# Reading an antibody interface on an HPt domain

The target is an HPt domain-containing protein from Thiotrichales: MMNILNEPSLDNAALAALKEATEEMFPEIIAVYLEDTPKRLALLQMAFDKNDIKAIQEEAHCLKGSSSNIGVLKLSKIFGEIERLSKNGTITNQNEYIQHAFSEFGHIQKSLIDFT

The starting binder is an antibody Fv: VH: DVQLQESGPSLVKPSQTLSLTCSVTGDSITLYEWSWIRKFPGNRLEYMGYVDEKGETGYNPSLKSRISITRDTSKNQYYLDLNSVTTEDTATYYCANEDFDYWGQGTLVTVSA VL: DIVLTQSPATLSVTPGNSVSLSCRASQSVLGFLHWYQQKSHESPRLLIKFAMARNSGIPSRFSGSGSGTDFTLSINSVETEDFGMYFCQQSFLGIITFGGGTKLEIK

The two are predicted to dock like this:
């Protein structure tokens, strides 16, 4: 947890490269991420509340992938850790990671929009 | 275990400046964004503005040049100044953290001659 | 500014019955819509974040749904402790705004 919290929120170089490569589509890519991510975070929280380790793995994996694809760096690493812990059958401290993910997502949404 | 507490006068005269303090314990104000919100008689909530981890601010356009939010990192406090108040500024004032999951208890400020 | 319109303004319910509270945004806020409860003489309490996610410690009888412009807070089997004010709040682009509130009262 401590090393992840010190990571930058965004990979600015990756975001800039994505913006350049996708041109006029970049705002839509960001909008889709901002729309889908809270839905998946809610599913992740529900899976944790039900102690459904397989569902936790699946949602964390999807969230990690979508975050890394656009350069949302700290979130990608948080979701990666949730996924890793789930594969080991460990759910201790996962709610702490999930709460940090909600907080980080709320924190970075303005920065993502500012890139568009 | 973050705790916030508002303090300041409960009565302010029209045309004066309303000044409030939010004292924060359990976390450093340099790490997150911190906000002021008010609730008018009749239960209407209004977001007033914030100061972020870099000390930069953003304000509700409806308050424009009347509002100032500042902080003192050595005291772990942040402040609200609202200039040129009228009776319409009578409200309960709250401070809150970035995620709005921690709020102060609120302080009623009455603006009256 | 994004205007949030809550309806009804007042909702009377007998404990044990279920209710739904509406919040409509003047333009899309995606999923950046949050729900609060405020009882008399208390500070607002975050219930639902990001349209659907219950905050820590919130009972499962509370649920949220919706995206874009139309959002619903549902309370299954209302308990006597649930009476009070309910507010929606958006955190999408621009300044944060709150709905006008729904008062949930005993029938």
């Amino acid at each position: 947890m401590m090393n992840i919290l010190n990571e930058p929120s965004l990979d600015n170089a990756a975001l800039a490269a994505l913006k350049e490569a996708t041109e006029e589509m970049f705002p839509e890519i960001i909008a889709v991420y901002l729309e889908d991510t809270p839905k998946r975070l809610a599913l992740l929280q529900m899976a944790f509340d039900k102690n459904d380790i397989k569902a936790i793995q699946e949602e964390a994996h999807c969230l990690k992938g979508s975050s890394s694809n656009i350069g949302v760096l700290k979130l990608s690493k948080i979701f990666g850790e949730i996924e890793r812990l789930s594969k080991n059958g460990t759910i201790t401290n996962q709610n702490e990671y999930i709460q940090h993910a909600f907080s980080e997502f709320g924190h970075i949404q303005k920065s993502l929009i500012d890139f568009t | 275990d973050v705790q916030l507490q508002e303090s300041g006068p409960s009565l302010v005269k029209p045309s004066q400046t309303l000044s409030l303090t939010c004292s924060v314990t359990g976390d450093s104000i340099t790490l997150y964004e911190w906000s002021w919100i008010r609730k008018f008689p009749g239960n209407r909530l209004e977001y007033m503005g914030y100061v972020d981890e870099k000390g930069e601010t953003g304000y509700n356009p409806s308050l424009k040049s009347r509002i100032s939010i500042t902080r003192d990192t050595s005291k772990n406090q942040y402040y609200l100044d609202l200039n040129s108040v009228t009776t319409e500024d009578t409200a309960t004032y709250y401070c809150a953290n970035e995620d709005f999951d921690y709020w102060g208890q609120g302080t009623l400020v009455t603006v009256s001659a | 500014d994004i205007v949030l319109t809550q309806s009804p303004a007042t909702l009377s319910v007998t404990p044990g019955n279920s209710v739904s509270l509406s919040c409509r945004a003047s333009q899309s806020v995606l999923g950046f819509l949050h729900w609060y409860q405020q009882k008399s003489h208390e500070s607002p309490r975050l219930l639902i974040k990001f349209a659907m996610a219950r905050n820590s410690g919130i009972p499962s009888r509370f649920s949220g749904s919706g995206s874009g412009t139309d959002f619903t807070l549902s309370i299954n089997s209302v308990e006597t402790e649930d009476f009070g004010m309910y507010f929606c709040q958006q955190s999408f682009l621009g300044i944060i705004t709150f709905g006008g509130g729904t008062k949930l009262e005993i029938k």

The site is helical and draws on two stretches of the target, roughly Ala31 to Asp49 and Asn95 to Ile113. It mixes nonpolar side chains, such as Leu34, Pro38, Ala42, Phe102 and Phe105, with polar ones, such as Ser103, His107 and Gln109. In the starting model, VL does most of the packing, while VH hydrogen-bonds to target Ser103, His107 and Lys110.

Binder residues carry a VH or VL label, and unlabeled residues are the target's. Numbering runs sequentially along each chain and follows no antibody scheme. The structures are all computed, so take every effect on binding as a prediction, not a measurement.

## CDR-L2 and CDR-L3 against the helices

The first mutant combines VL Ala53Arg with VL Ser91Gly, and in the prediction it seems to bind far less strongly than its parent sequence, the starting Fv. VL Ala53 normally rests against target Ala42 and Phe102, and the backbone of VL Ser91 hydrogen-bonds to Gln109. The mutant cannot be placed reliably on the target, so I have no new contacts to read. A long, charged arginine may not fit, and glycine may loosen CDR-L3, but the two effects cannot be separated.

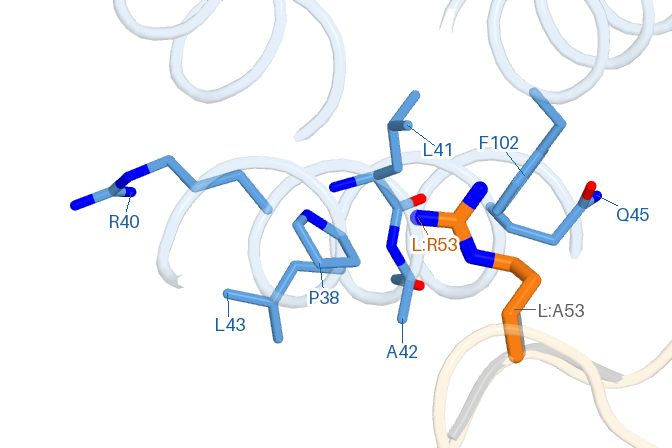
VL Ala53Arg overlaid on the parent pose near target Ala42 and Phe102, with the old side chain gray, the new one orange and target residues blue. Throughout, dashed lines are the polar contacts of just the one model drawn; some don't hold up in repeat predictions, and the text doesn't count them.

Of the parent sequence and the mutant carrying VL Phe50Leu and VL Ala53Val, the better predicted binder is the parent, by a wide margin. The ring of VL Phe50 lies against target Pro38, Phe102 and Phe105, all natural partners for an aromatic face. With no dependable pose for the mutant, I can only suggest that leucine covers this patch poorly, or that branched valine crowds the space beside Ala42.

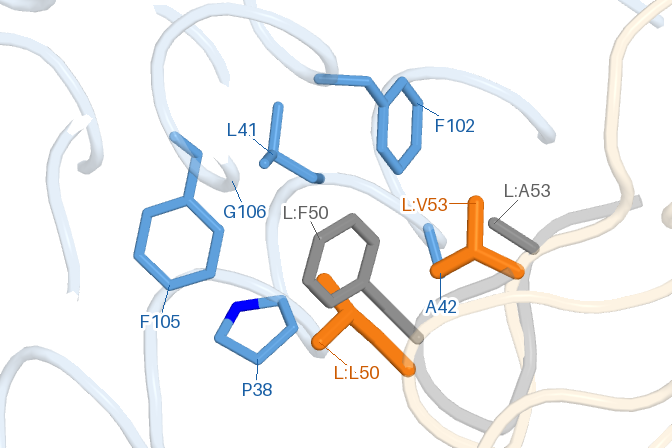
VL Phe50Leu and VL Ala53Val overlaid on the parent pose, with target Pro38, Ala42, Phe102 and Phe105.

With VL Phe92Trp, the modeled Fv appears to bind more tightly. The phenylalanine packs only against target Ile113, whereas tryptophan keeps that contact, reaches Leu34 and makes a backbone hydrogen bond to Gln109. VL Leu30 also gains a contact with Glu35. The larger ring plausibly helps by bridging nonpolar residues from both stretches of the site. This mutant becomes the parent sequence.

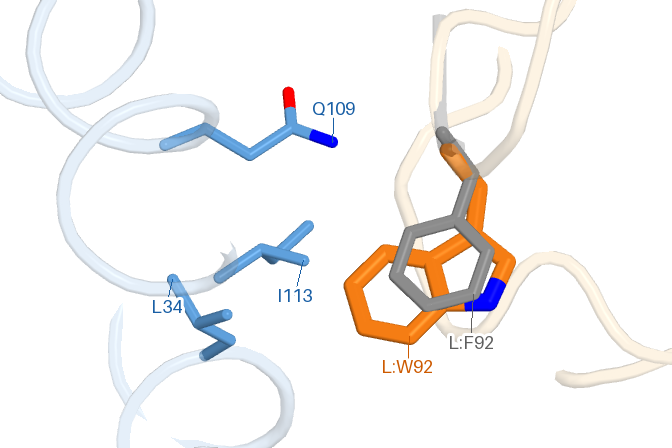
VL Phe92Trp with target Leu34, Gln109 and Ile113.

For VL Ala53Phe, computed binding is much weaker than that of the parent sequence. The alanine's contacts with target Ala42 and Phe102 give way to a complex with no well-defined arrangement. Here the mutation stands alone, and because phenylalanine is also nonpolar, I infer that size is the trouble. A tight space would fit the arginine and valine mutants too.

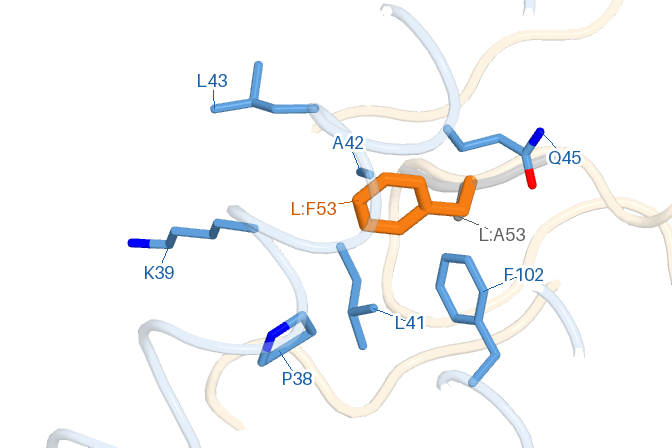
VL Ala53Phe overlaid on the parent pose, among target Pro38, Ala42, Gln45 and Phe102.

## The aromatic contacts and the VH loops

I'd call VH Tyr50Arg with VL Phe50Ile a heavy loser in predicted binding. VH Tyr50, hydrogen-bonded to target Lys110 at the start, has no consistent partner in the current parent, while VL Phe50 still meets Pro38, Phe102 and Phe105. I therefore suspect the loss of the VL ring, although the mutant has no trustworthy pose and an arginine near Lys110 could also be unfavorable.

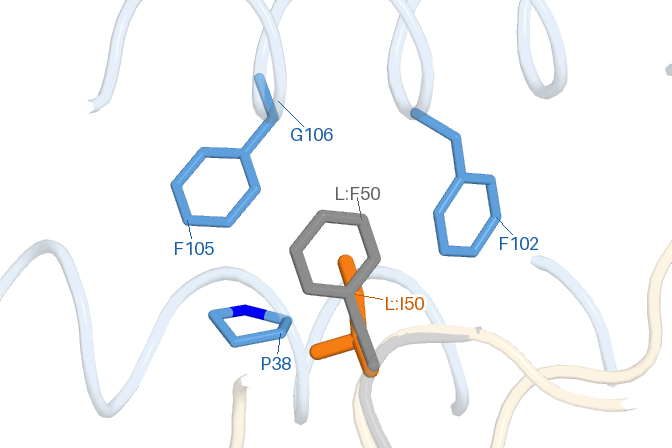
VL Phe50Ile overlaid on the parent pose, facing target Pro38, Phe102, Phe105 and Gly106.

According to the prediction, VH Asp99Asn, VL Phe32His and VL Phe50Leu together make the Fv far worse at holding the target. In the parent, VH Asp99 hydrogen-bonds to target Ser103, VL Phe32 lies against Leu34, Phe105 and Gln109, and VL Phe50 covers the adjoining patch. The mutant removes a charge, makes one ring smaller and more polar, and replaces the other with an aliphatic group. No convincing complex emerges, and any of the three could contribute.

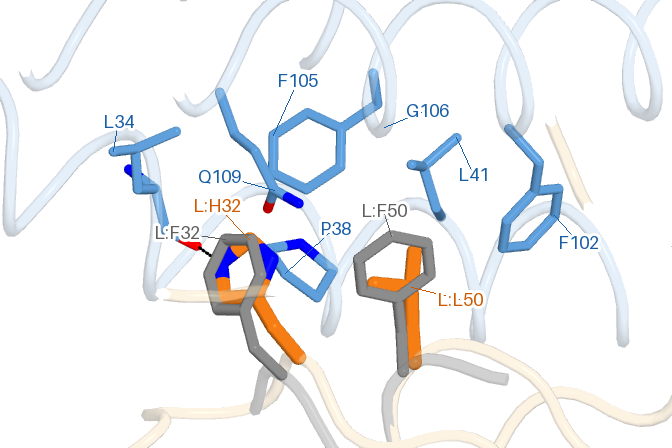
VL Phe50Leu and VL Phe32His with target Leu34, Pro38, Phe102, Phe105 and Gln109.

The mutant with VH Tyr32His, VH Asp52Asn and VL Trp92Tyr seems, as modeled, to bind more strongly than the parent sequence. The contacts do not explain why. Neither VH position engages the target consistently before or after, and VL Tyr92 only grazes Gln109 and Ile113, giving up the tryptophan's reach to Leu34. All three mutations pass into the new parent sequence.

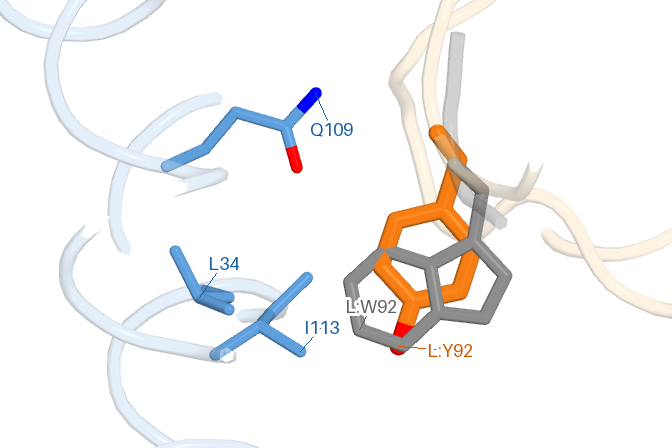
VL Trp92Tyr with target Leu34, Gln109 and Ile113.

Between the VH Tyr50Phe mutant and this parent, neither is predicted to be the better binder. The tyrosine now just brushes target Lys110, and phenylalanine makes no lasting contact. The hydroxyl apparently contributes little in this background, and the parent keeps its tyrosine.

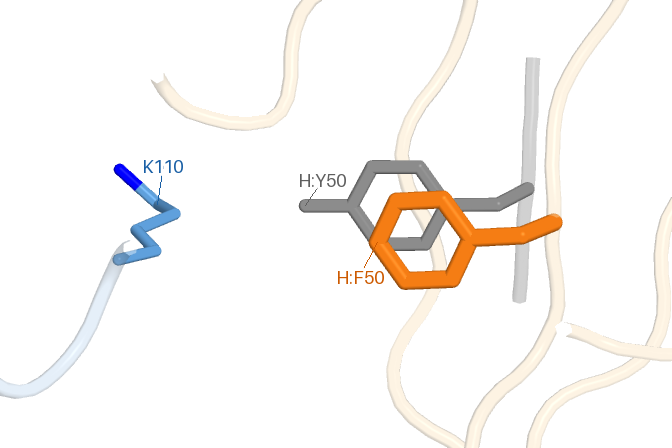
VH Tyr50Phe with target Lys110.

## In and around CDR-L2 and CDR-L3

With VH Tyr50Ser, VL Lys49Arg and VL Phe50Val, the Fv is expected to bind far less tightly. VH Tyr50 has only its marginal contact to lose, but VL Lys49, a framework residue, hydrogen-bonds to target Gln99 and leans on Phe102, which VL Phe50 also touches. The mutant's placement is too uncertain to interpret. Leucine, isoleucine and valine at VL 50 have now each accompanied a large loss, which suggests a need for the ring, though none is tested alone.

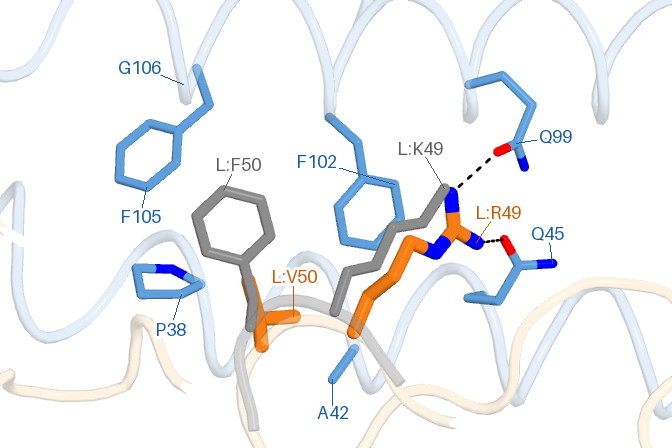
VL Phe50Val and VL Lys49Arg with target Pro38, Gln99, Phe102 and Phe105.

For VH Thr30Ala with VL Met52Leu, computed binding is stronger than the parent's. VH 30 has no regular target partner in either form, and VL Leu52 sits against Lys39 and Ala42 just as the methionine does. The less flexible leucine may fill that spot at a lower entropic cost, but an indirect effect from VH remains possible. The parent sequence takes up both mutations.

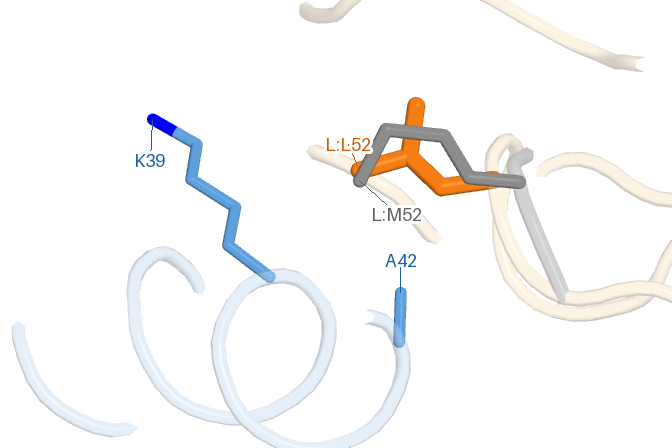
VL Met52Leu with target Lys39 and Ala42.

I'd call VL Tyr92Trp a loser for predicted binding. In the current parent, VL Tyr92 packs against target Ile113 and makes a backbone hydrogen bond to Gln109. Tryptophan keeps Ile113 and regains Leu34 but lacks the bond. It does form that bond in the earlier background, so the difference may lie in how the whole loop settles. The single mutations rank tryptophan above phenylalanine there and tyrosine above tryptophan here, an order that ring size alone cannot explain.

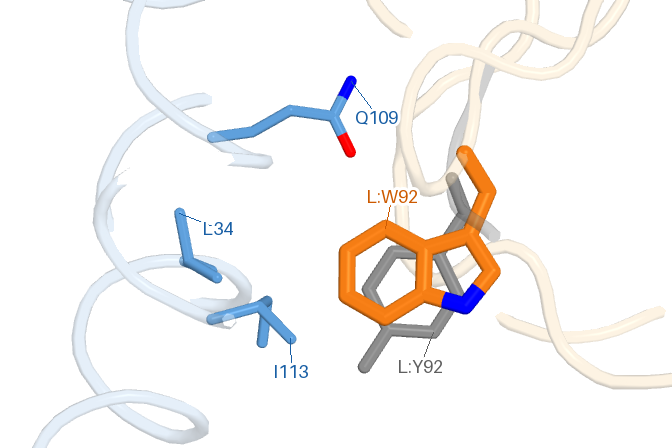
VL Tyr92Trp with target Leu34, Gln109 and Ile113.

Taken together, VH Glu33Gln, VL Asn55Glu and VL Tyr92Trp are predicted to make the Fv much worse at holding the target. VH 33 has no stable contact either way, and VL 55 only skims Gln99 as either residue. Tryptophan again trades the Gln109 bond for contact with Leu34. The loss exceeds that from tryptophan alone, so the altered charges may add a penalty that the contacts do not reveal.

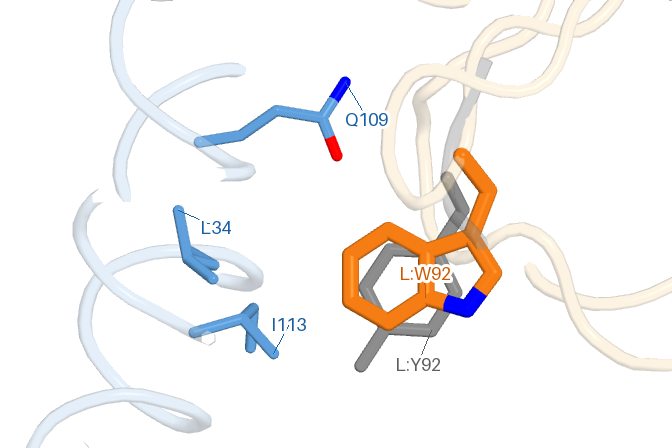
VL Tyr92Trp in this combination, with target Leu34, Gln109 and Ile113.

## CDR-H1, CDR-L1 and CDR-H3

The VH Ile29Val mutant seems, by prediction, to bind about as strongly as the parent sequence. Neither side chain makes a persistent contact with the target, so it is unsurprising that trimming one carbon from this CDR-H1 residue changes little. The isoleucine stays.

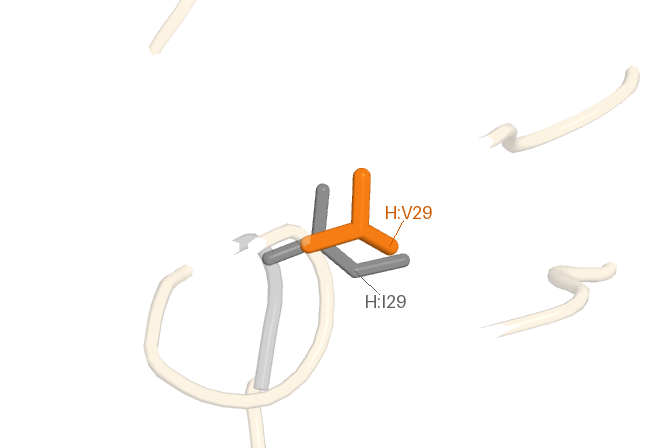
VH Ile29Val, with no target residue near enough to be drawn.

Of the parent and the mutant bearing VH Ala30Ser and VL Leu30Ile, the better modeled binder is the parent. VH 30 still has no steady partner, and VL Ile30 meets target Leu34 and Glu35 just as leucine does. Branching nearer the backbone could worsen the fit, or serine could disturb CDR-H1, but the unchanged contacts cannot decide between these.

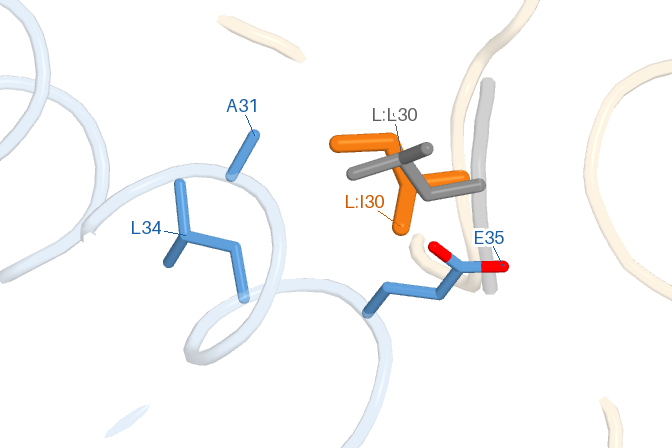
VL Leu30Ile with target Ala31, Leu34 and Glu35.

With VH Glu98Gln, the Fv appears in the calculation to bind less tightly. This CDR-H3 glutamate hydrogen-bonds to target His107 and packs against it, whereas glutamine makes only glancing contact with His107 and Ser103. The two side chains are nearly the same size, so I infer that the carboxylate matters. It is the stronger hydrogen-bond acceptor and could form a salt bridge if the histidine is protonated.

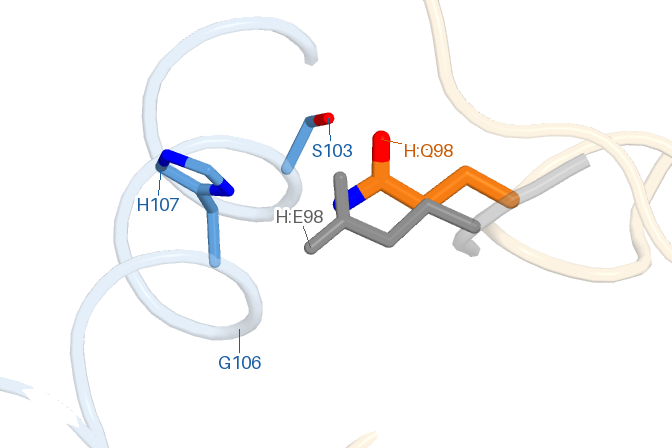
VH Glu98Gln with target Ser103, Gly106 and His107.

For the mutant with VL Leu30Tyr, VL Arg54Phe and VL Ser56Lys, predicted binding falls far below the parent's. VL Tyr30 keeps target Glu35 but exchanges Leu34 for Ala31. Of their faint contacts, VL 54 loses Gln45 and keeps Asp49, while VL 56 loses Gln99 and keeps Asn95. Elsewhere, VH Glu98 stops packing against His107, and VL Phe50 against Pro38. That spread suggests a shift of the whole Fv, which I cannot pin on one mutation.

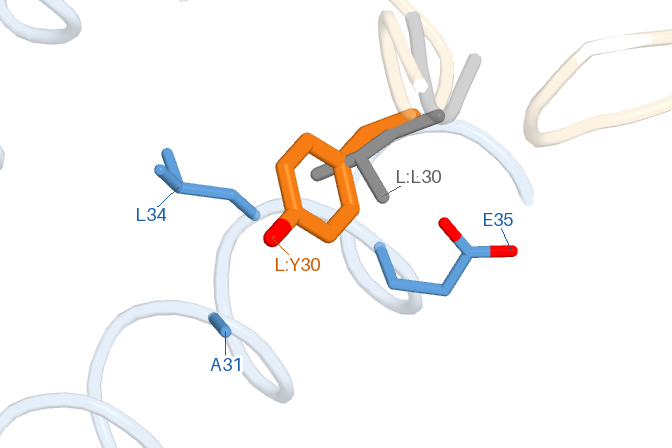
VL Leu30Tyr with target Ala31, Leu34 and Glu35.

## The interface as a whole

The best design carries VH Thr30Ala, VH Tyr32His, VH Asp52Asn, VL Met52Leu and VL Phe92Tyr. It is predicted to bind far better than the starting Fv, and its interface is modeled with confidence.

Its sequence is: VH: DVQLQESGPSLVKPSQTLSLTCSVTGDSIALHEWSWIRKFPGNRLEYMGYVNEKGETGYNPSLKSRISITRDTSKNQYYLDLNSVTTEDTATYYCANEDFDYWGQGTLVTVSA VL: DIVLTQSPATLSVTPGNSVSLSCRASQSVLGFLHWYQQKSHESPRLLIKFALARNSGIPSRFSGSGSGTDFTLSINSVETEDFGMYFCQQSYLGIITFGGGTKLEIK

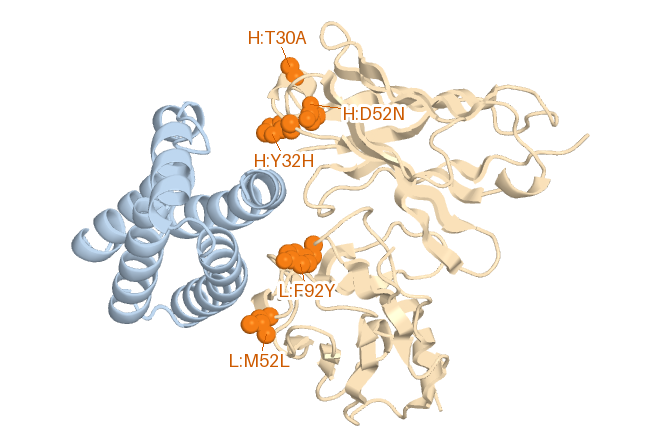
The whole final complex, with the target pale blue, the binder pale orange and side chains that differ from the start as orange spheres.

Against this target, the predictions favor a largely nonpolar VL surface. Aromatic VL Phe50 covers target Pro38, Phe102, Phe105 and Gly106, while VL Phe32 covers Leu34, Phe105 and Gln109. Beside them, VL 53 does best as a small alanine against Ala42 and Phe102. Tyrosine is preferred at VL 92, where it joins VL Leu93 on Ile113. Leucines suit VL 30 and VL 52, although that evidence comes only from combined mutations.

Among the polar contacts, the best supported is an acidic VH Glu98 facing target His107. The final model also keeps hydrogen bonds from VH Asp99 to Ser103, from VL Lys49 to Gln99, and from the backbones of VL Ser91 and VL Tyr92 to Gln109.

The predictions argue most directly against bulk at VL 53, a neutral amide at VH 98 and tryptophan in place of VL Tyr92. Less directly, but consistently, they argue against replacing the ring of VL Phe50 with an aliphatic side chain.